# Mutating a minibinder against a Streptomyces repeat protein

The target is a WD40/YVTN/BNR-like repeat-containing protein from unclassified Streptomyces.

Target sequence: MNPAAPDVVLATTQEGIARSTDGGRTFGTDAAPVLAFTSWAGDDGLYGVDPGGTLNRSTDSGKSWKSVSTVPGGRPQALTAVTPQHLLVATQDGVYESKDGGKTFDKRLTVSST

Starting binder: SSNLTPLGPPTVSFNPRAGVYRLVSYARDARGRVLRLEILMRPRGSKRTFEEARRLLERIARRLWREYFQ

The predicted pose of the binder on its target:
């Protein structure tokens, strides 16, 4: 009995994304944006943000990516997709929150540089 | 042999709402640059315990460090 289907694996470095559909045995480089951070909240909630703050979304498990918006607050430092609609992005000037899949952001916390 | 120095053990976590495992690992190269590897894995039909997923991700991470960062 061999019930397993191959796992989808995304490997993200500061130099780009590699994707595997055979459980990490082989990786290919699709035409993906260079993303610094990714987060996967299930179904349509795969997100990535580039070093300039451009937020991208994939609805096909990382095969293709579309830009959604630009996150305010300067250089991103972390990205968490809590749900497919609820995002948190840590940036140089604070933490930003979206509840609409990254179309708009509200500042949740200000980080003072001293 | 590798010129990468690991910066601590990889961290592995599971988001049960998303059904996604995450591994993050850091290493320093011979030039002193800090390199970051992140792996996201969404299981597609197979059941895994957390320990099975962690071991798989750690094997994948070791291979990716060797093949893509050297």
């Amino acid at each position: 009995m061999n019930p397993a289907a191959p796992d989808v694996v995304l490997a993200t470095t500061q130099e780009g994304i590699a994707r595997s559909t055979d459980g990490g045995r082989t990786f290919g480089t699709d035409a993906a944006p260079v993303l610094a951070f990714t987060s996967w909240a299930g179904d349509d909630g795969l997100y990535g943000v580039d070093p300039g703050g451009t937020l991208n979304r994939s609805t096909d498990s990382g095969k293709s990516w579309k830009s959604v918006s630009t996150v305010p607050g300067g250089r991103p430092q972390a990205l968490t997709a809590v749900t497919p609609q609820h995002l948190l992005v840590a940036t140089q000037d604070g933490v930003y929150e979206s509840k609409d899949g990254g179309k708009t952001f509200d500042k949740r916390l200000t980080v003072s540089s001293t | 042999s590798s010129n990468l120095t690991p910066l601590g053990p990889p961290t592995v976590s599971f988001n049960p709402r998303a059904g996604v495992y995450r591994l993050v690992s850091y290493a320093r190269d011979a030039r002193g640059r800090v390199l970051r590897l992140e792996i996201l894995m969404r299981p597609r039909g197979s059941k895994r315990t957390f320990e099975e997923a962690r071991r798989l991700l750690e094997r994948i991470a070791r291979r990716l460090w060797r093949e893509y960062f050297q």

All structures and outcomes here are computational predictions, and none has been checked by experiment.

## The pairing strand and the loop after it

Step 1, E38P/R48N, gives a far poorer predicted binder than the start, which remains the baseline. Binder Glu38 pairs its backbone with target Thr12 and hydrogen-bonds to target Thr38, while binder loop residue Arg48 forms a salt bridge with target Asp7. The mutant cannot be placed reliably on the target. Proline lacks both the backbone NH used in strand pairing and glutamate's carboxylate, making it the likelier cause, although the mutations are not separated.

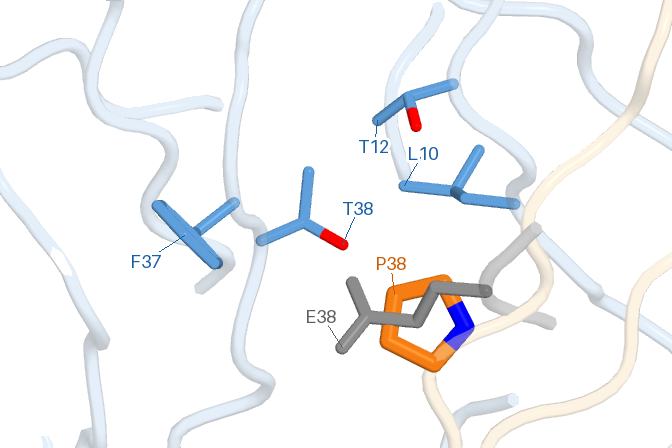
E38P, with the old side chain in gray, the new one in orange, and target Leu10, Thr12, Phe37 and Thr38 in blue. The close-ups each come from a single predicted structure, whose polar contacts are dashed; only those that persist from model to model count as bonds in the text.

Step 2 makes M41Y, and predicted affinity is much higher. On the binder's pairing strand, Met41 lies against target Asp7 and Val9. Tyrosine keeps both contacts and adds a hydrogen bond to Asp7, so a ring with a polar tip plausibly suits this partly nonpolar, partly charged patch. Asp7 also gains a bond to the backbone of binder Gly45 and loses its salt bridge with binder Arg48. M41Y enters the baseline.

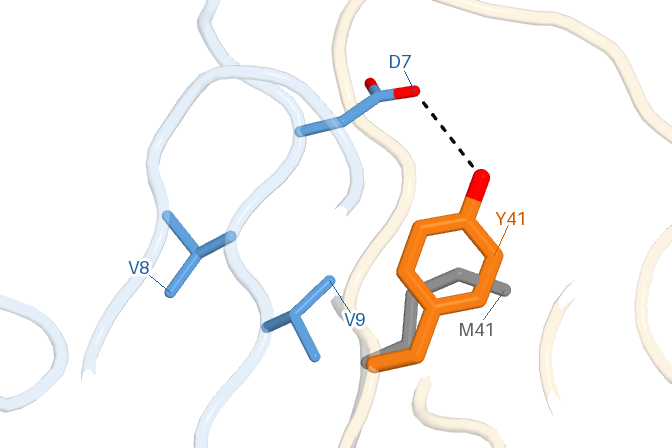
M41Y beside target Asp7, Val8 and Val9.

G45Y, in step 3, is expected to hurt and is dropped. Binder loop residue Gly45 hydrogen-bonds through its backbone to target Ala5 and Asp7, whereas tyrosine keeps only the Asp7 bond. Glycine's flexibility may let the loop reach both. Farther away, binder Glu38 loses a backbone bond to target Thr12.

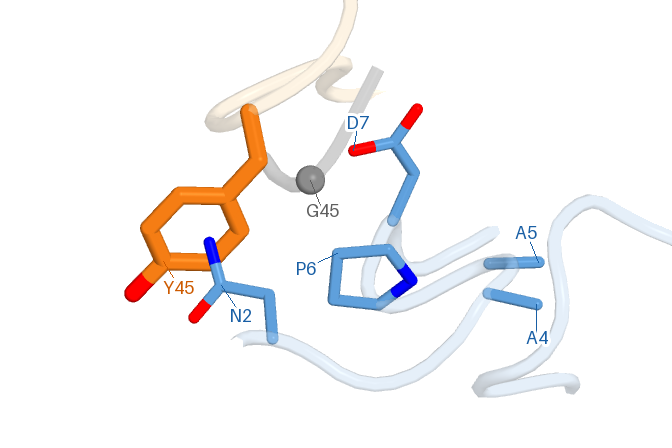
G45Y with target Ala4, Ala5, Pro6 and Asp7.

## The helix and neighboring strands

Step 4, N15Q/F69R, lowers predicted affinity, leaving the baseline unchanged. Binder position 15 only grazes target Trp40 with either side chain. Just past the binder's helix, Phe69 rests against target Gln14, while arginine merely brushes target Glu15. Binder Tyr68 also loses its packing with target Thr13, and binder Glu38 a backbone bond to target Thr12. Lost aromatic packing could explain the decline, but neither mutation is tested alone.

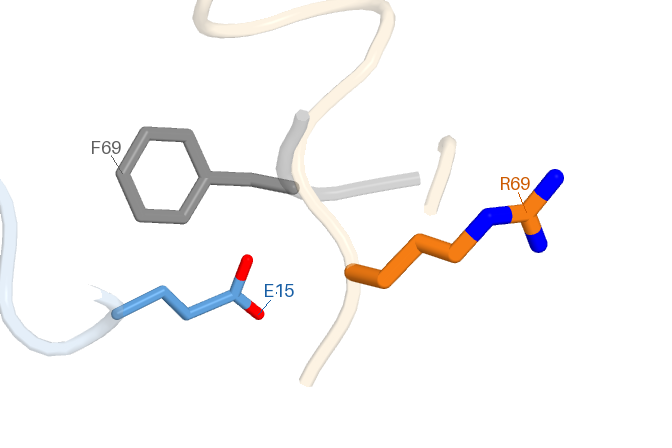
F69R near target Glu15, with the old binder superimposed on the new pose.

In step 5, R63L is predicted to be severely damaging and is discarded. From the binder's helix, Arg63 hydrogen-bonds to the backbone of target loop residues Gly24 and Arg25. Leucine makes no lasting contact, probably because its shorter, nonpolar side chain has nothing to donate to backbone carbonyls.

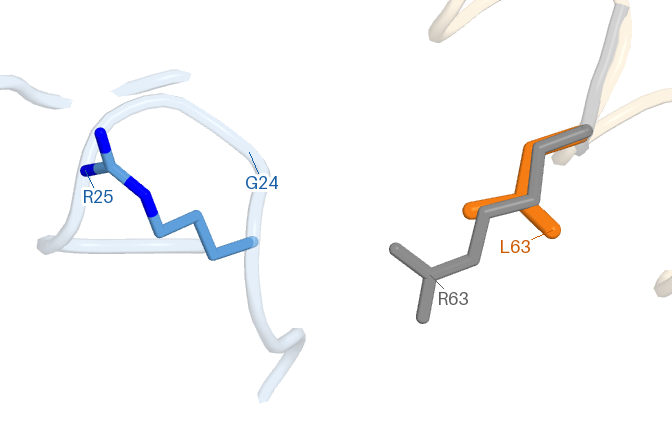
R63L with target Gly24 and Arg25.

Step 6, L37S/Y41L, leaves predicted affinity about level and is not adopted. Binder position 37 is marginal to the interface before and after. Binder Leu41 gives up tyrosine's hydrogen bond and only skims target Asp7, Val8 and Val9. New contacts may compensate: binder Ile39 and Ile60 pack against target Ala11 and Val9, respectively, and binder Arg48 regains its salt bridge with target Asp7.

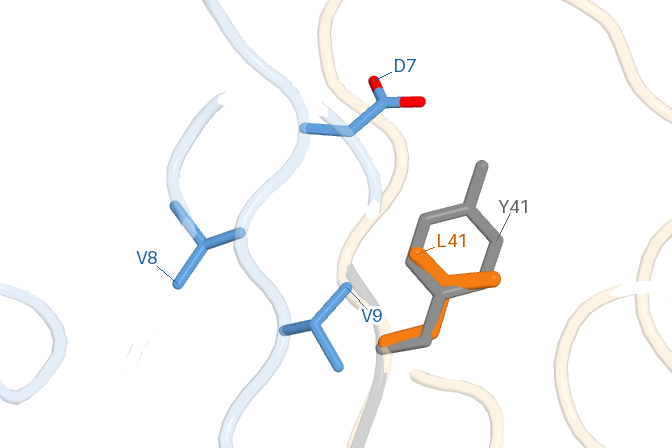
Y41L beside target Asp7, Val8 and Val9.

Step 7, L35S/E67R, gives a better predicted binder. Binder strand position 35 lightly touches target Gln14 as either leucine or serine. On the binder's helix, Glu67 has no stable target contact, whereas Arg67 just reaches target Glu15, and neighboring binder Tyr68 gains packing against target Thr29. A positive charge may suit the surroundings of Glu15 better, though the gain cannot be assigned to one mutation. Both join M41Y in the baseline.

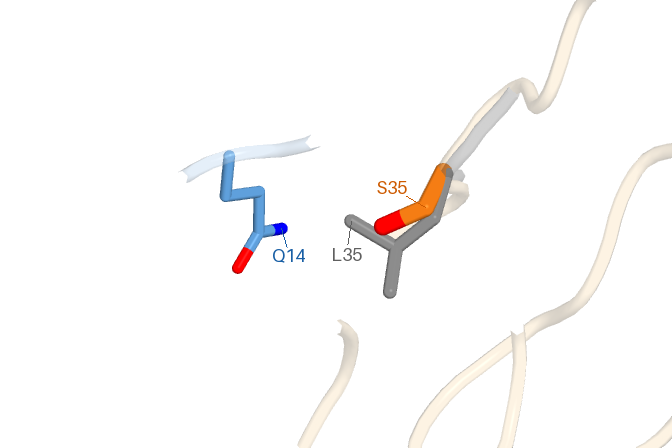
L35S near target Gln14.

F69W, in step 8, is predicted to be tolerated without benefit, so the baseline keeps phenylalanine. Either ring lies against target Thr13 and Gln14, suggesting room for a larger aromatic. Binder Tyr68 gains a backbone hydrogen bond to target Gln14, while binder Arg42 loses its packing with target Gly42.

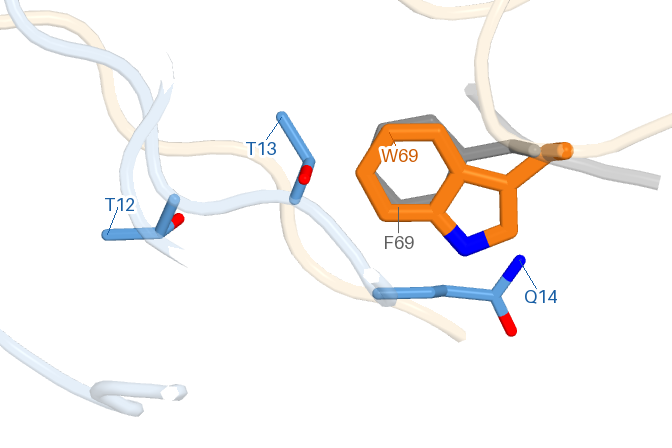
F69W with target Thr12, Thr13 and Gln14.

## Around target Trp40 and the N-terminal segment

With L40M in step 9, predicted affinity is lower, and leucine stays. Both binder residues pair with the backbone of target Leu10 and sit against target Thr38, Ser39 and Trp40. The contacts do not explain the difference, though flexible methionine may cost more to hold in place.

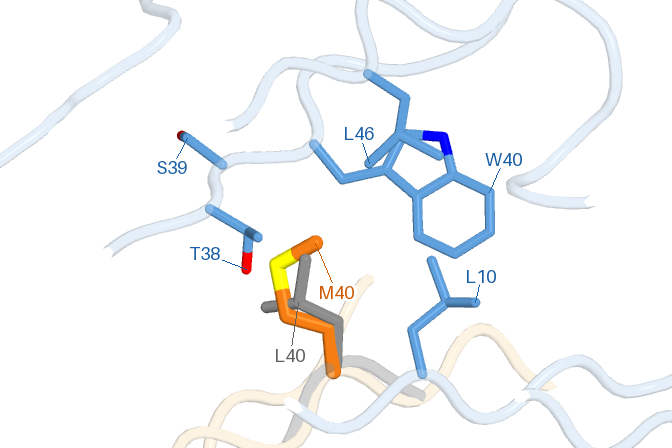
L40M among target Leu10, Thr38, Ser39, Trp40 and Leu46.

Step 10, R36T/R44Y, is expected to hurt and is not kept. Binder Arg36 bonds to the backbone of target Ala36 and lies against target Phe37; the shorter threonine does neither. In the binder's loop, Tyr44 retains arginine's contacts with target Ala5 and Asp7 and adds target Pro6. Elsewhere, hydrogen bonds to target Val82 and Asp7 appear, while those from binder Arg22 to target Thr38 and binder Gly45 to target Ala5 vanish. Losing arginine's reach at position 36 is a plausible cause, which this pair alone cannot establish.

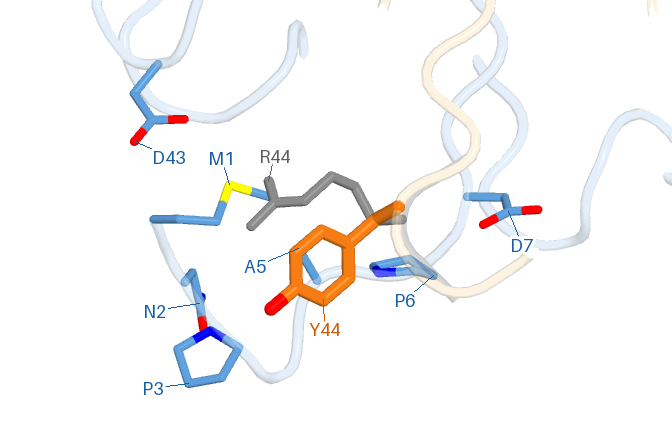
R44Y with target residues including Ala5, Pro6, Asp7 and Asp43.

Step 11 makes N15D, which is predicted to be neutral and is not carried forward. Binder Asn15 scarcely reaches target Trp40, and aspartate has no persistent contact, so little seems to depend on this strand position.

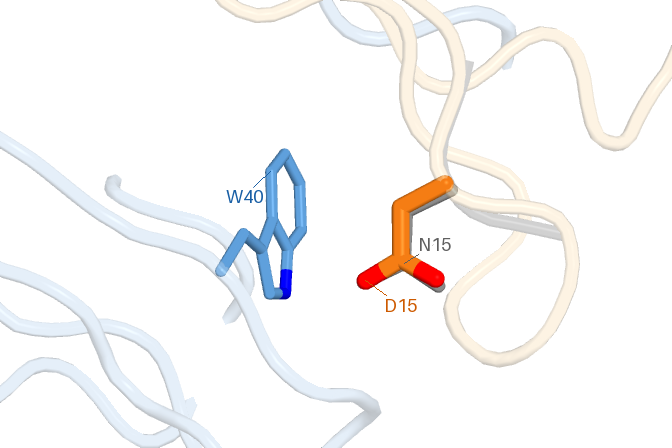
N15D near target Trp40.

Predicted affinity hardly moves with R44F in step 12, and the baseline stands. Binder Phe44 keeps the backbone bond to target Asp7 and extends its packing from target Ala5 to Pro6 and Val8. Binder Tyr41 recovers its hydrogen bond to target Asp7, absent in the current baseline, but binder Gly45 loses its pairing with target Ala5. These changes may cancel.

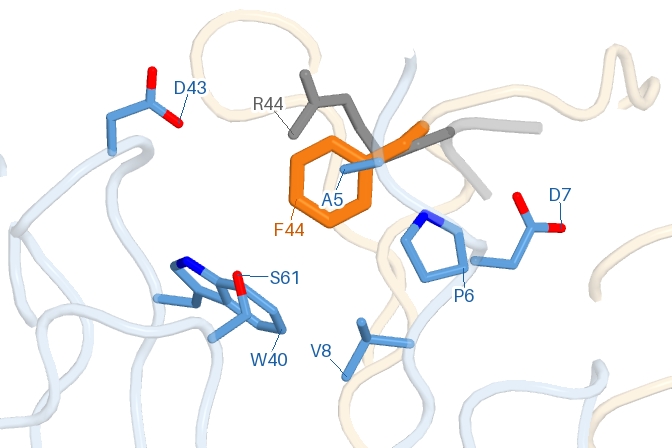
R44F with target residues including Ala5, Pro6, Asp7 and Val8.

Step 13, Y41N/R42A, is a comparable predicted binder and is not adopted. Binder Asn41 hydrogen-bonds to target Asp7 and Val8 while still touching Val9. Binder Ala42 loses arginine's salt bridge with target Asp43 but preserves backbone pairing with target Val8 and packing against Trp40. The following binder loop trades backbone bonds for other contacts, including a salt bridge from Arg48 to target Asp7. Gains may mask losses, so the cost of R42A alone is unknown.

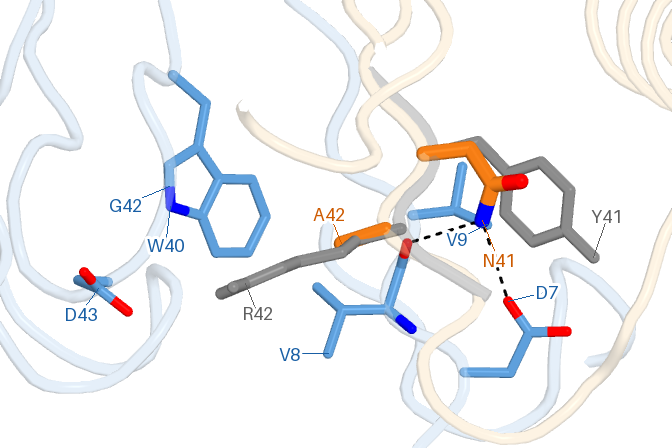
Y41N/R42A with target Asp7, Val8, Val9, Trp40 and Asp43.

P43V, in step 14, is expected to make little difference, and proline is retained. Either residue in this binder loop only brushes target Asp7. Binder Tyr41 gains a bond to Asp7 and binder Arg44 meets target Pro6, while binder Gly45 releases target Ala5.

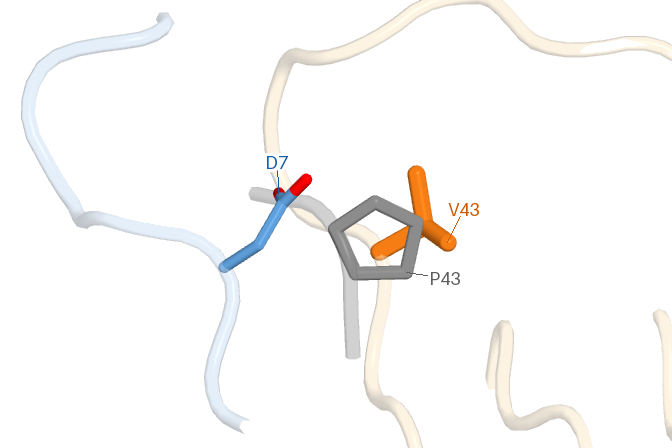
P43V beside target Asp7.

## The helix end and the interface flanks

Step 15, Y41V/Y68K, sharply lowers predicted affinity and is discarded. Binder Val41 still packs against target Asp7 and Val9. At the end of the binder's helix, Tyr68 nestles among target Thr13, Glu15, Ala18 and Thr29, and lysine holds none of these contacts. Binder Arg22 and Arg36 also lose their bonds to the target backbone, despite some new contacts elsewhere. Removing the broad ring at position 68 looks the likelier cause, but valine may contribute.

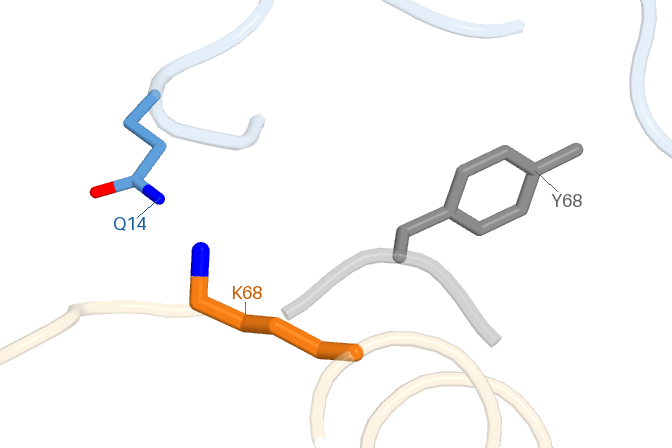
Y68K near target Gln14, with the old binder superimposed on the new pose.

In step 16, R17H is predicted to be tolerated, with no gain to carry forward. Binder loop residue Arg17 only grazes target Val82 in the baseline, so histidine's lack of a stable contact probably costs little.

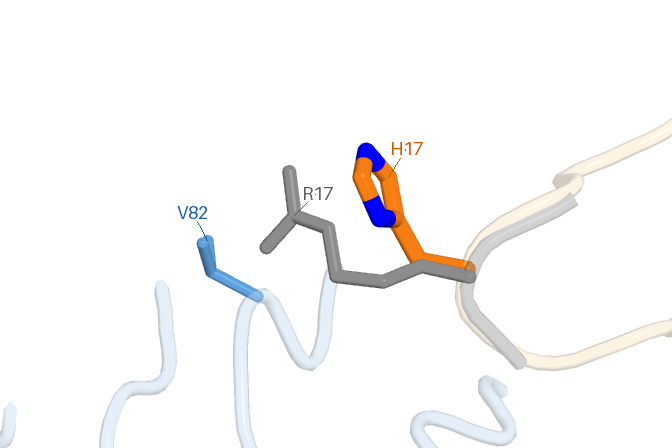
R17H near target Val82.

Step 17, R36S, yields a poorer predicted binder and is dropped. Serine loses binder Arg36's bond to target Ala36 and its packing against target Phe37, making only a faint contact with target Thr12. Binder Arg22 also loses its bond to target Thr38, and binder Tyr68 its contact with target Thr29. This single mutation supports the inference from step 10 that short side chains cannot replace arginine here.

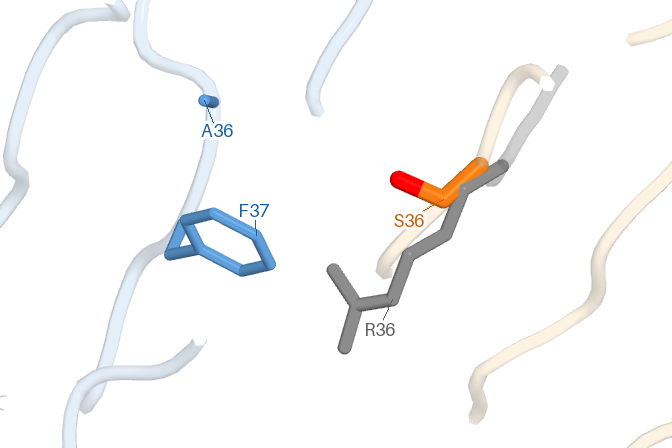
R36S with target Ala36 and Phe37.

## The whole interface

The best design is L35S/M41Y/E67R, reached in step 7. It is a far better predicted binder than the start, and its interface is modelled with confidence.

Final binder: SSNLTPLGPPTVSFNPRAGVYRLVSYARDARGRVSRLEILYRPRGSKRTFEEARRLLERIARRLWRRYFQ

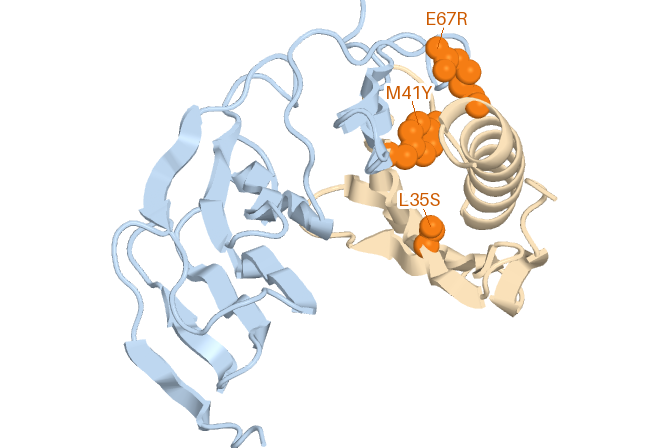
The final complex, with the target in pale blue, the binder in pale orange, and the L35S/M41Y/E67R side chains as orange spheres.

The predictions favor a binder strand whose positions 38, 40 and 42 pair with the backbone of target Thr12, Leu10 and Val8, with glutamate retained at 38 and leucine preferred to methionine at 40. At binder position 41, tyrosine is much better than methionine, although leucine and asparagine hold level in double mutants. Long hydrogen-bond donors, Arg36 and Arg63, tie the binder to the target backbone. Aromatic side chains appear to suit binder positions 68 and 69, against the target loop around Thr13, and Ser35 with Arg67 is favored as a pair.

Binder positions 15, 17, 43 and 44 accept the single mutations tried. The predictions argue against shortening Arg36, making position 63 nonpolar or adding bulk at Gly45. With less certainty, because the evidence comes from double mutants, they also disfavor proline at 38 and positively charged residues in place of the rings at 68 and 69.